Target, glutaredoxin 1 from Francisellaceae: MKVKIYTRNGCPYCVWAKQWFEENNIAFDETIIDDYAQRSKFYDEMNQSGKVIFPISTVPQIFIDDEHIGGFTELKANADKILNKK

Starting binder, a nanobody (VHH): EVQLVESGGGLVQPGRSLTLSCAASGFTFSSRTSGWYRQAPGKQRELVAAINSVGTYYIDSVRGRFTISRDNAKNSIYLQMNSLRPEDTALYYCARPVKNPRTKYSVLYWGQGTQVTVSS

Structure prediction before any mutation:
Amino acid sequence: MKVKIYTRNGCPYCVWAKQWFEENNIAFDETIIDDYAQRSKFYDEMNQSGKVIFPISTVPQIFIDDEHIGGFTELKANADKILNKK
Amino acid sequence: EVQLVESGGGLVQPGRSLTLSCAASGFTFSSRTSGWYRQAPGKQRELVAAINSVGTYYIDSVRGRFTISRDNAKNSIYLQMNSLRPEDTALYYCARPVKNPRTKYSVLYWGQGTQVTVSS
Repeated sequence: MKVKIYTRNGCPYCVWAKQWFEENNIAFDETIIDDYAQRSKFYDEMNQSGKVIFPISTVPQIFIDDEHIGGFTELKANADKILNKK
Repeated sequence: EVQLVESGGGLVQPGRSLTLSCAASGFTFSSRTSGWYRQAPGKQRELVAAINSVGTYYIDSVRGRFTISRDNAKNSIYLQMNSLRPEDTALYYCARPVKNPRTKYSVLYWGQGTQVTVSS
């Protein structure tokens, strides 16, 4: 299972998402985007890329095996499917 | 040739249910992302629900009432719509992103849509 997380410092949902992966013994790769302008550009590029399942405007943003999940809310909503993934 | 064919729309009373279907043909369907969009009169088209190989997503106004599913063997997606409200009245489209070779950006490819009308 390949996990990629885009975050910023000072983001509680980012911390909770990483803790969820750690508690489930799932390794992840994190990219921290603290600069507001760079983060805004990231949203715009992703929203035009076809890689996101819905338009994004916040962090965290989580990808599992290159598939976009969303943020912490979507991680929790899809947790059973993610943990049962073959 | 790529085609998306939506079906299952109609006129229903508030509180009733409908199931929309969308079959794709003529192309290896990307399993990464596909979804349902809707456009109400006088409004912009909005995402309603989406699905990929890992999860699903719903907008807040339909969460708990609508369920998206996919049958990869039939190259089809479905939208089960329960507890329909007048605010759900719209032209419903299925769509998938297709990479534009000229711009390298993805754009939505979608069909003609199926009308859902919820009225007392």

The site took in a target loop from G50 to P55, the helix end just before it, a strand around E67 to I69, and helical residues including E74 and N78. The nanobody's CDR2 lay across the loop, strand and helix, while CDR3 reached target Q48 to G50. Numbering is sequential along each chain and follows no antibody scheme.

All structures and outcomes here were predicted computationally, and none was verified in the lab. Each step made one swap in the current lead, meaning the best design up to that point.

## Step 1: G55D

G55D in CDR2 was predicted to be tolerated, with no clear change in binding. Glycine had only grazed target I53, N78 and K81, and aspartate brushed I53 and N78. Elsewhere, binder T33 and S53 gained hydrogen bonds while binder L47, N52 and V54 lost some packing, changes that may have cancelled out. The starting design remained the current lead.

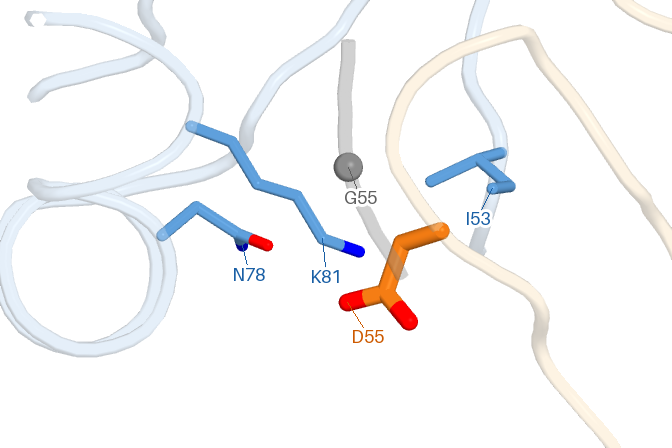
G55D beside target I53, N78 and K81, with the old residue in gray, the new one in orange and the target's residues in blue. These views use one predicted model apiece and draw its polar contacts as dashes; a bond that most other predictions lack is treated as absent in the text.

## Step 2: P97L

Swapping in P97L, in CDR3, was predicted to weaken binding. Proline had rested against target G50, whereas the leucine variant could not be placed reliably. Proline restricts the backbone and may have helped hold CDR3 in shape. It was kept.

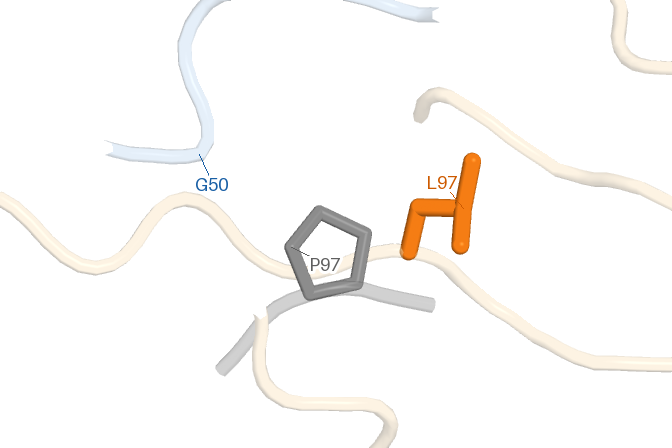
P97L shown with target G50.

## Step 3: T56Q

The predicted effect of T56Q in CDR2 was negative. Threonine had hydrogen-bonded to target N78 through its backbone, and the variant had no dependable binding orientation. Glutamine has the same backbone groups, so that contact alone did not explain the result. Threonine stayed.

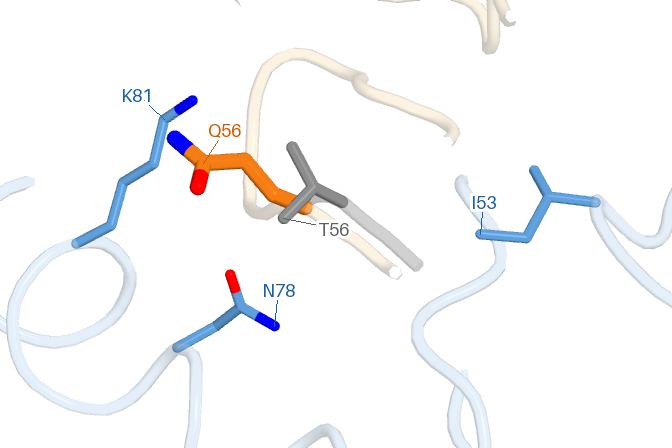
T56Q with target I53, N78 and K81.

## Step 4: V54E

V54E in CDR2 was expected to hurt badly. Valine had sat against target E67 and I69, and no convincing complex emerged with glutamate. A negative charge would probably be unwelcome between an acidic side chain and a hydrophobic one. The swap was dropped.

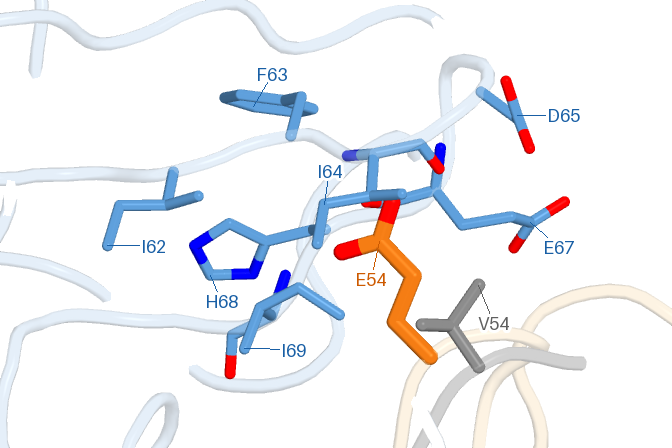
V54E laid onto the earlier design's pose, with target residues including I64, D65, E67 and I69.

## Step 5: V54I

With V54I, the nanobody was predicted to bind better. Isoleucine kept valine's contacts with target E67 and I69 and also reached I64 and K85. Its extra carbon plausibly filled a partly hydrophobic space between strand and helix without adding charge. This variant became the current lead.

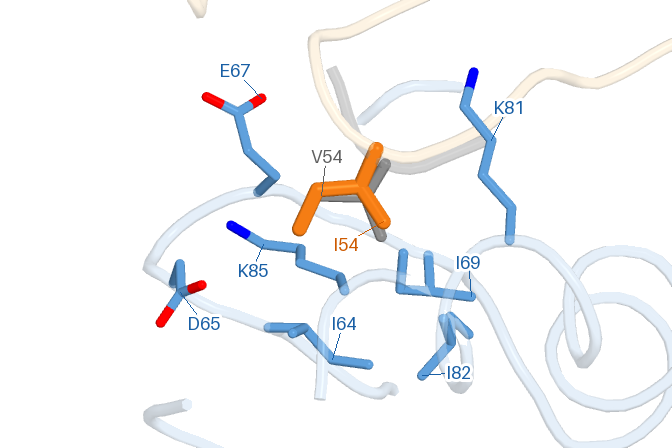
V54I among target residues including I64, E67, I69 and K85.

## Step 6: S106T

S106T in CDR3 was predicted to be damaging. Serine had made a backbone-to-backbone hydrogen bond with target Q48 and also bonded to the backbone of S49. Threonine lost these bonds and merely skimmed target G50. It still offered a hydroxyl, so its added methyl may have prevented the close approach needed. Serine was retained.

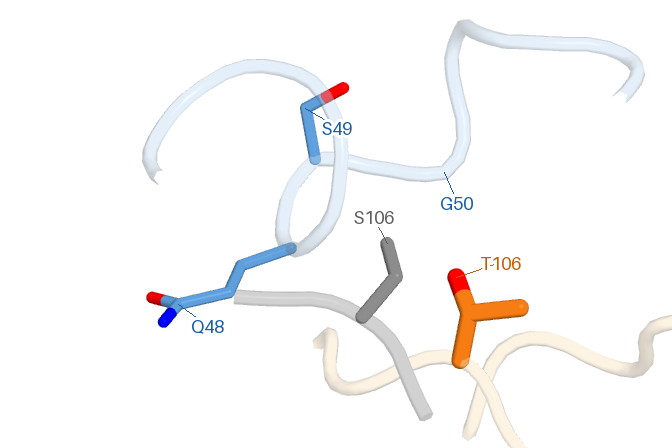
S106T next to target Q48, S49 and G50.

## Step 7: T33I

In CDR1, T33I was predicted to strengthen binding. Threonine had touched only target I53, while isoleucine lay along K51, V52 and I53. A larger, nonpolar side chain with the same branch point seemed to suit this largely hydrophobic stretch of loop. The swap joined V54I in the current lead.

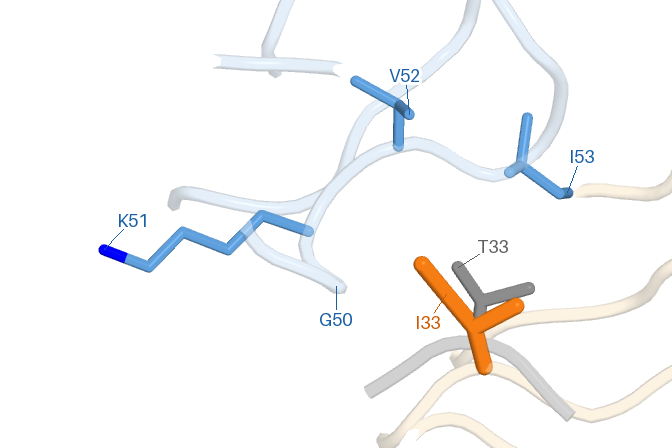
T33I against the target loop from G50 to I53.

## Step 8: I54F

The I54F variant was predicted to bind worse. Phenylalanine still met target I64, E67 and I69, but exchanged K85 for N78 and K81, and the nanobody shifted. Binder S53 gained backbone hydrogen bonds to target E67 and K81, and binder Y57 reached target P55.

In return, binder L47 left target F54, binder A50 left target I53, and binder T56 lost its bond to target N78. The ring apparently fitted only by disturbing the rest of the interface, so isoleucine stayed.

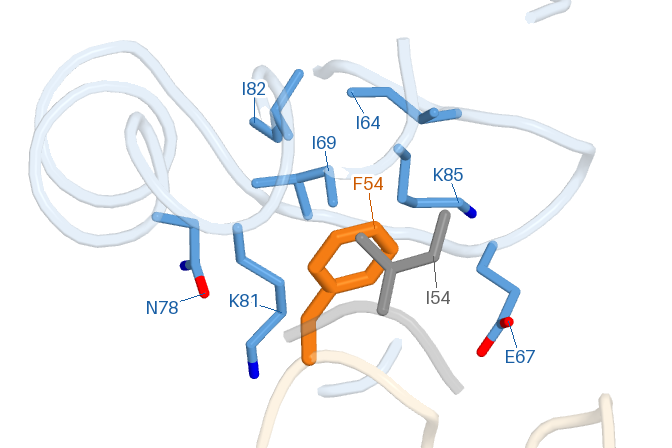
I54F with target residues including I64, E67, I69, N78 and K81.

## Step 9: Y57T

Y57T in CDR2 was predicted to weaken binding sharply. Tyrosine had spanned target I53, F54 and E74, linking loop and helix, and the threonine variant found no trustworthy placement. Such a short side chain probably could not cover the same surface. The current lead kept its tyrosine.

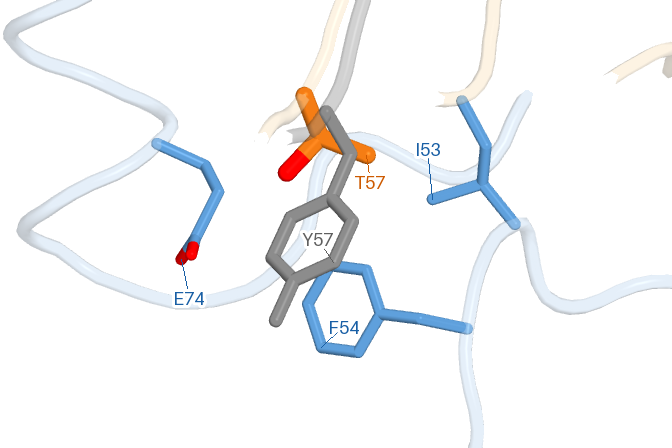
Y57T shown with target I53, F54 and E74.

## Step 10: I51L

The predicted effect of I51L in CDR2 was neutral. Both isomers made only glancing contact with target I53, consistent with a position that contributed little directly to the interface. The swap was not carried forward.

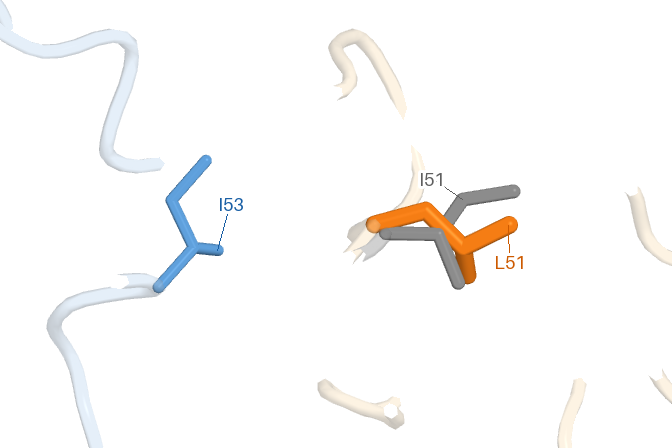
I51L near target I53.

## Step 11: S31Y

S31Y in CDR1 was expected to hurt. Serine had been in marginal contact with target E67, and tyrosine found no consistent partner despite its greater reach. So little was lost that the contacts left the decline unexplained. Serine remained.

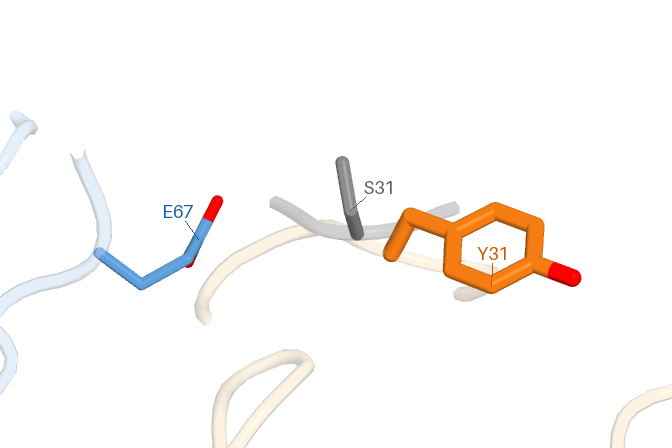
S31Y shown with target E67.

## Step 12: S53R

S53R in CDR2 was predicted to be advantageous. In the current lead, serine had leaned on target E67 and hydrogen-bonded to it. Arginine kept the packing, formed a salt bridge with E67, bonded to it through the binder backbone, and reached the backbone of target D65 with another hydrogen bond.

A long, positive side chain appeared to suit this acidic patch well enough to outweigh the like charge of nearby target K85. The current lead now carried T33I, S53R and V54I.

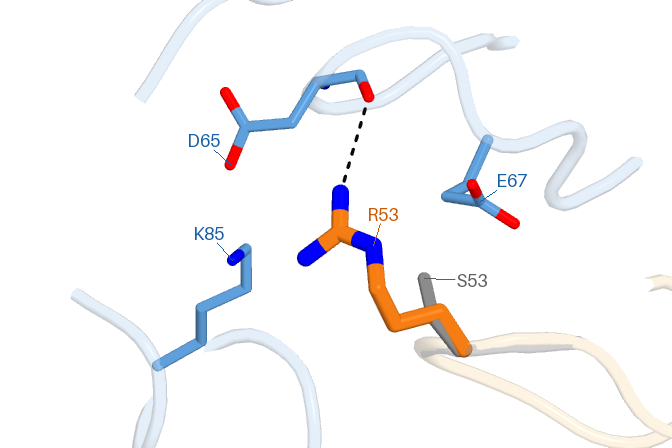
S53R with target D65, E67 and K85.

## Step 13: I54F alongside R53

Tried with binder R53 in place, I54F was predicted to be severely damaging. As before, the ring traded target K85 for N78 and K81, the nanobody moved, and binder L47 lost target F54. Binder N52 also stopped packing against target E67.

Binder R53 exchanged its bond to the target D65 backbone for a salt bridge with that residue and gained a backbone bond to target K81, while binder Y57 reached target P55. These additions evidently did not make up for the displacement, and the swap was rejected.

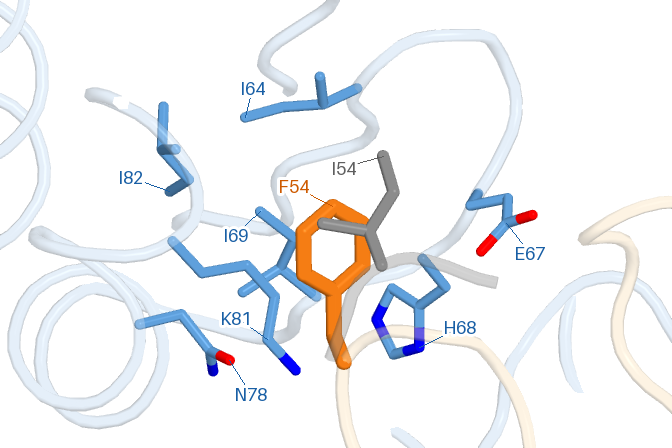
I54F among target residues including I64, E67, H68, I69, N78 and K81.

## Step 14: Y105Q

With Y105Q in CDR3, the design was predicted to bind worse. Tyrosine had rested on target Q48, but glutamine held no lasting contact, and binder N52 lost its packing against target E67. The broad ring may have steadied this edge of the interface better than a flexible amide could. Tyrosine was kept.

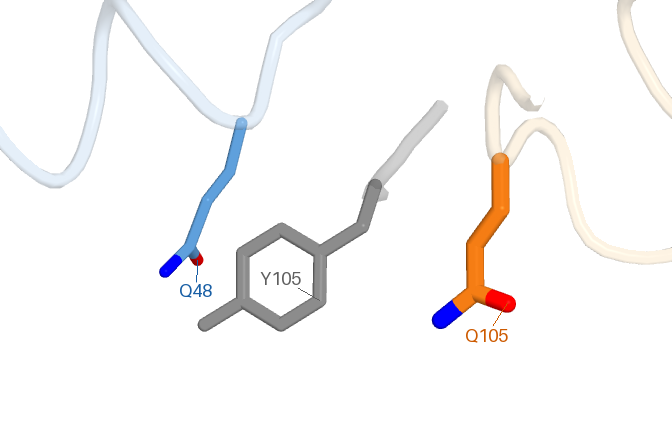
Y105Q beside target Q48.

## Step 15: N52D

For N52D in CDR2, the predicted effect was strongly negative. Asparagine had nestled against target I53 and E67 and hydrogen-bonded to the H68 backbone, whereas the variant gave no reliable complex. Aspartate is similar in shape, but its side chain cannot donate a hydrogen bond and would bring negative charge near target E67. Either could have been responsible, and asparagine stayed.

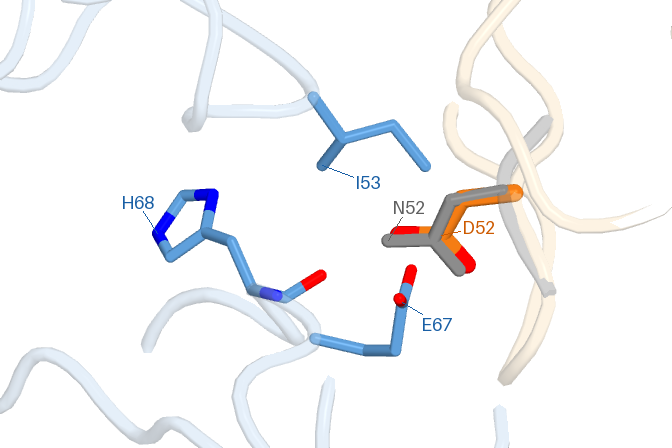
N52D laid onto the earlier design's pose, with target I53, E67 and H68.

## Step 16: I54Y

I54Y was predicted to weaken binding greatly. Tyrosine kept all of isoleucine's partners and added packing and a hydrogen bond with target D65. However, binder R53 lost its salt bridge and backbone bond to target E67, and binder N52 no longer packed against that residue. The bulky ring seemed to gain contacts at its neighbours' expense, and the current lead was unchanged.

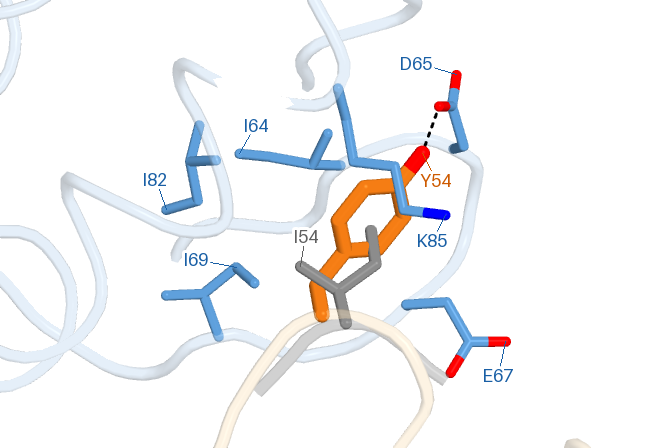
I54Y with target I64, D65, E67, I69, I82 and K85.

## The design and its interface

The overall best design came from step 12 and combined T33I, S53R and V54I. It was predicted to bind far better than the start, although its modelled interface was only moderately confident.

Its sequence: EVQLVESGGGLVQPGRSLTLSCAASGFTFSSRISGWYRQAPGKQRELVAAINRIGTYYIDSVRGRFTISRDNAKNSIYLQMNSLRPEDTALYYCARPVKNPRTKYSVLYWGQGTQVTVSS

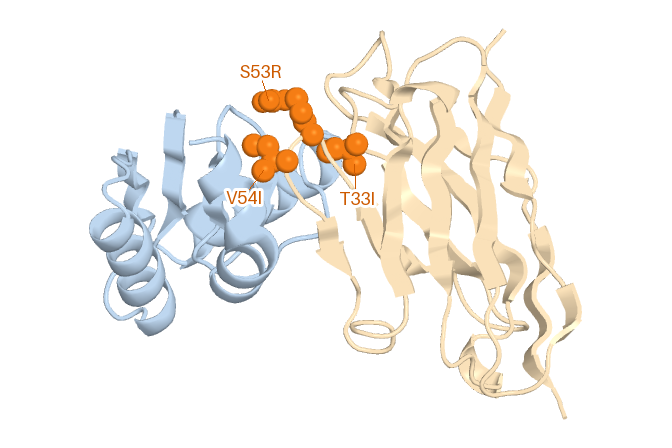
The whole final complex, with the target in pale blue, the binder in pale orange and the side chains that differ from the start as orange spheres.

Against this target, the predictions favored an interface carried mainly by CDR2. That meant a neutral amide at binder position 52 for the target H68 backbone, arginine at 53 for the acidic patch at target D65 and E67, and tyrosine at 57 across target I53, F54 and E74. Binder position 54 did best with a medium-sized aliphatic side chain, with isoleucine ahead of valine, glutamate and both aromatics tried.

Around that core, the predictions favored a hydrophobic isoleucine at binder position 33 against the target loop, along with keeping binder T56, the rigid P97, the aromatic Y105 and the small, hydrogen-bonding S106. The swaps tried at binder positions 51 and 55 made little difference. The predictions argued against acids at binder positions 52 and 54, rings at 54, tyrosine at 31, and smaller polar replacements for the tyrosines at 57 and 105. Extra contacts at position 54 were expected to help only when the surrounding interface stayed intact.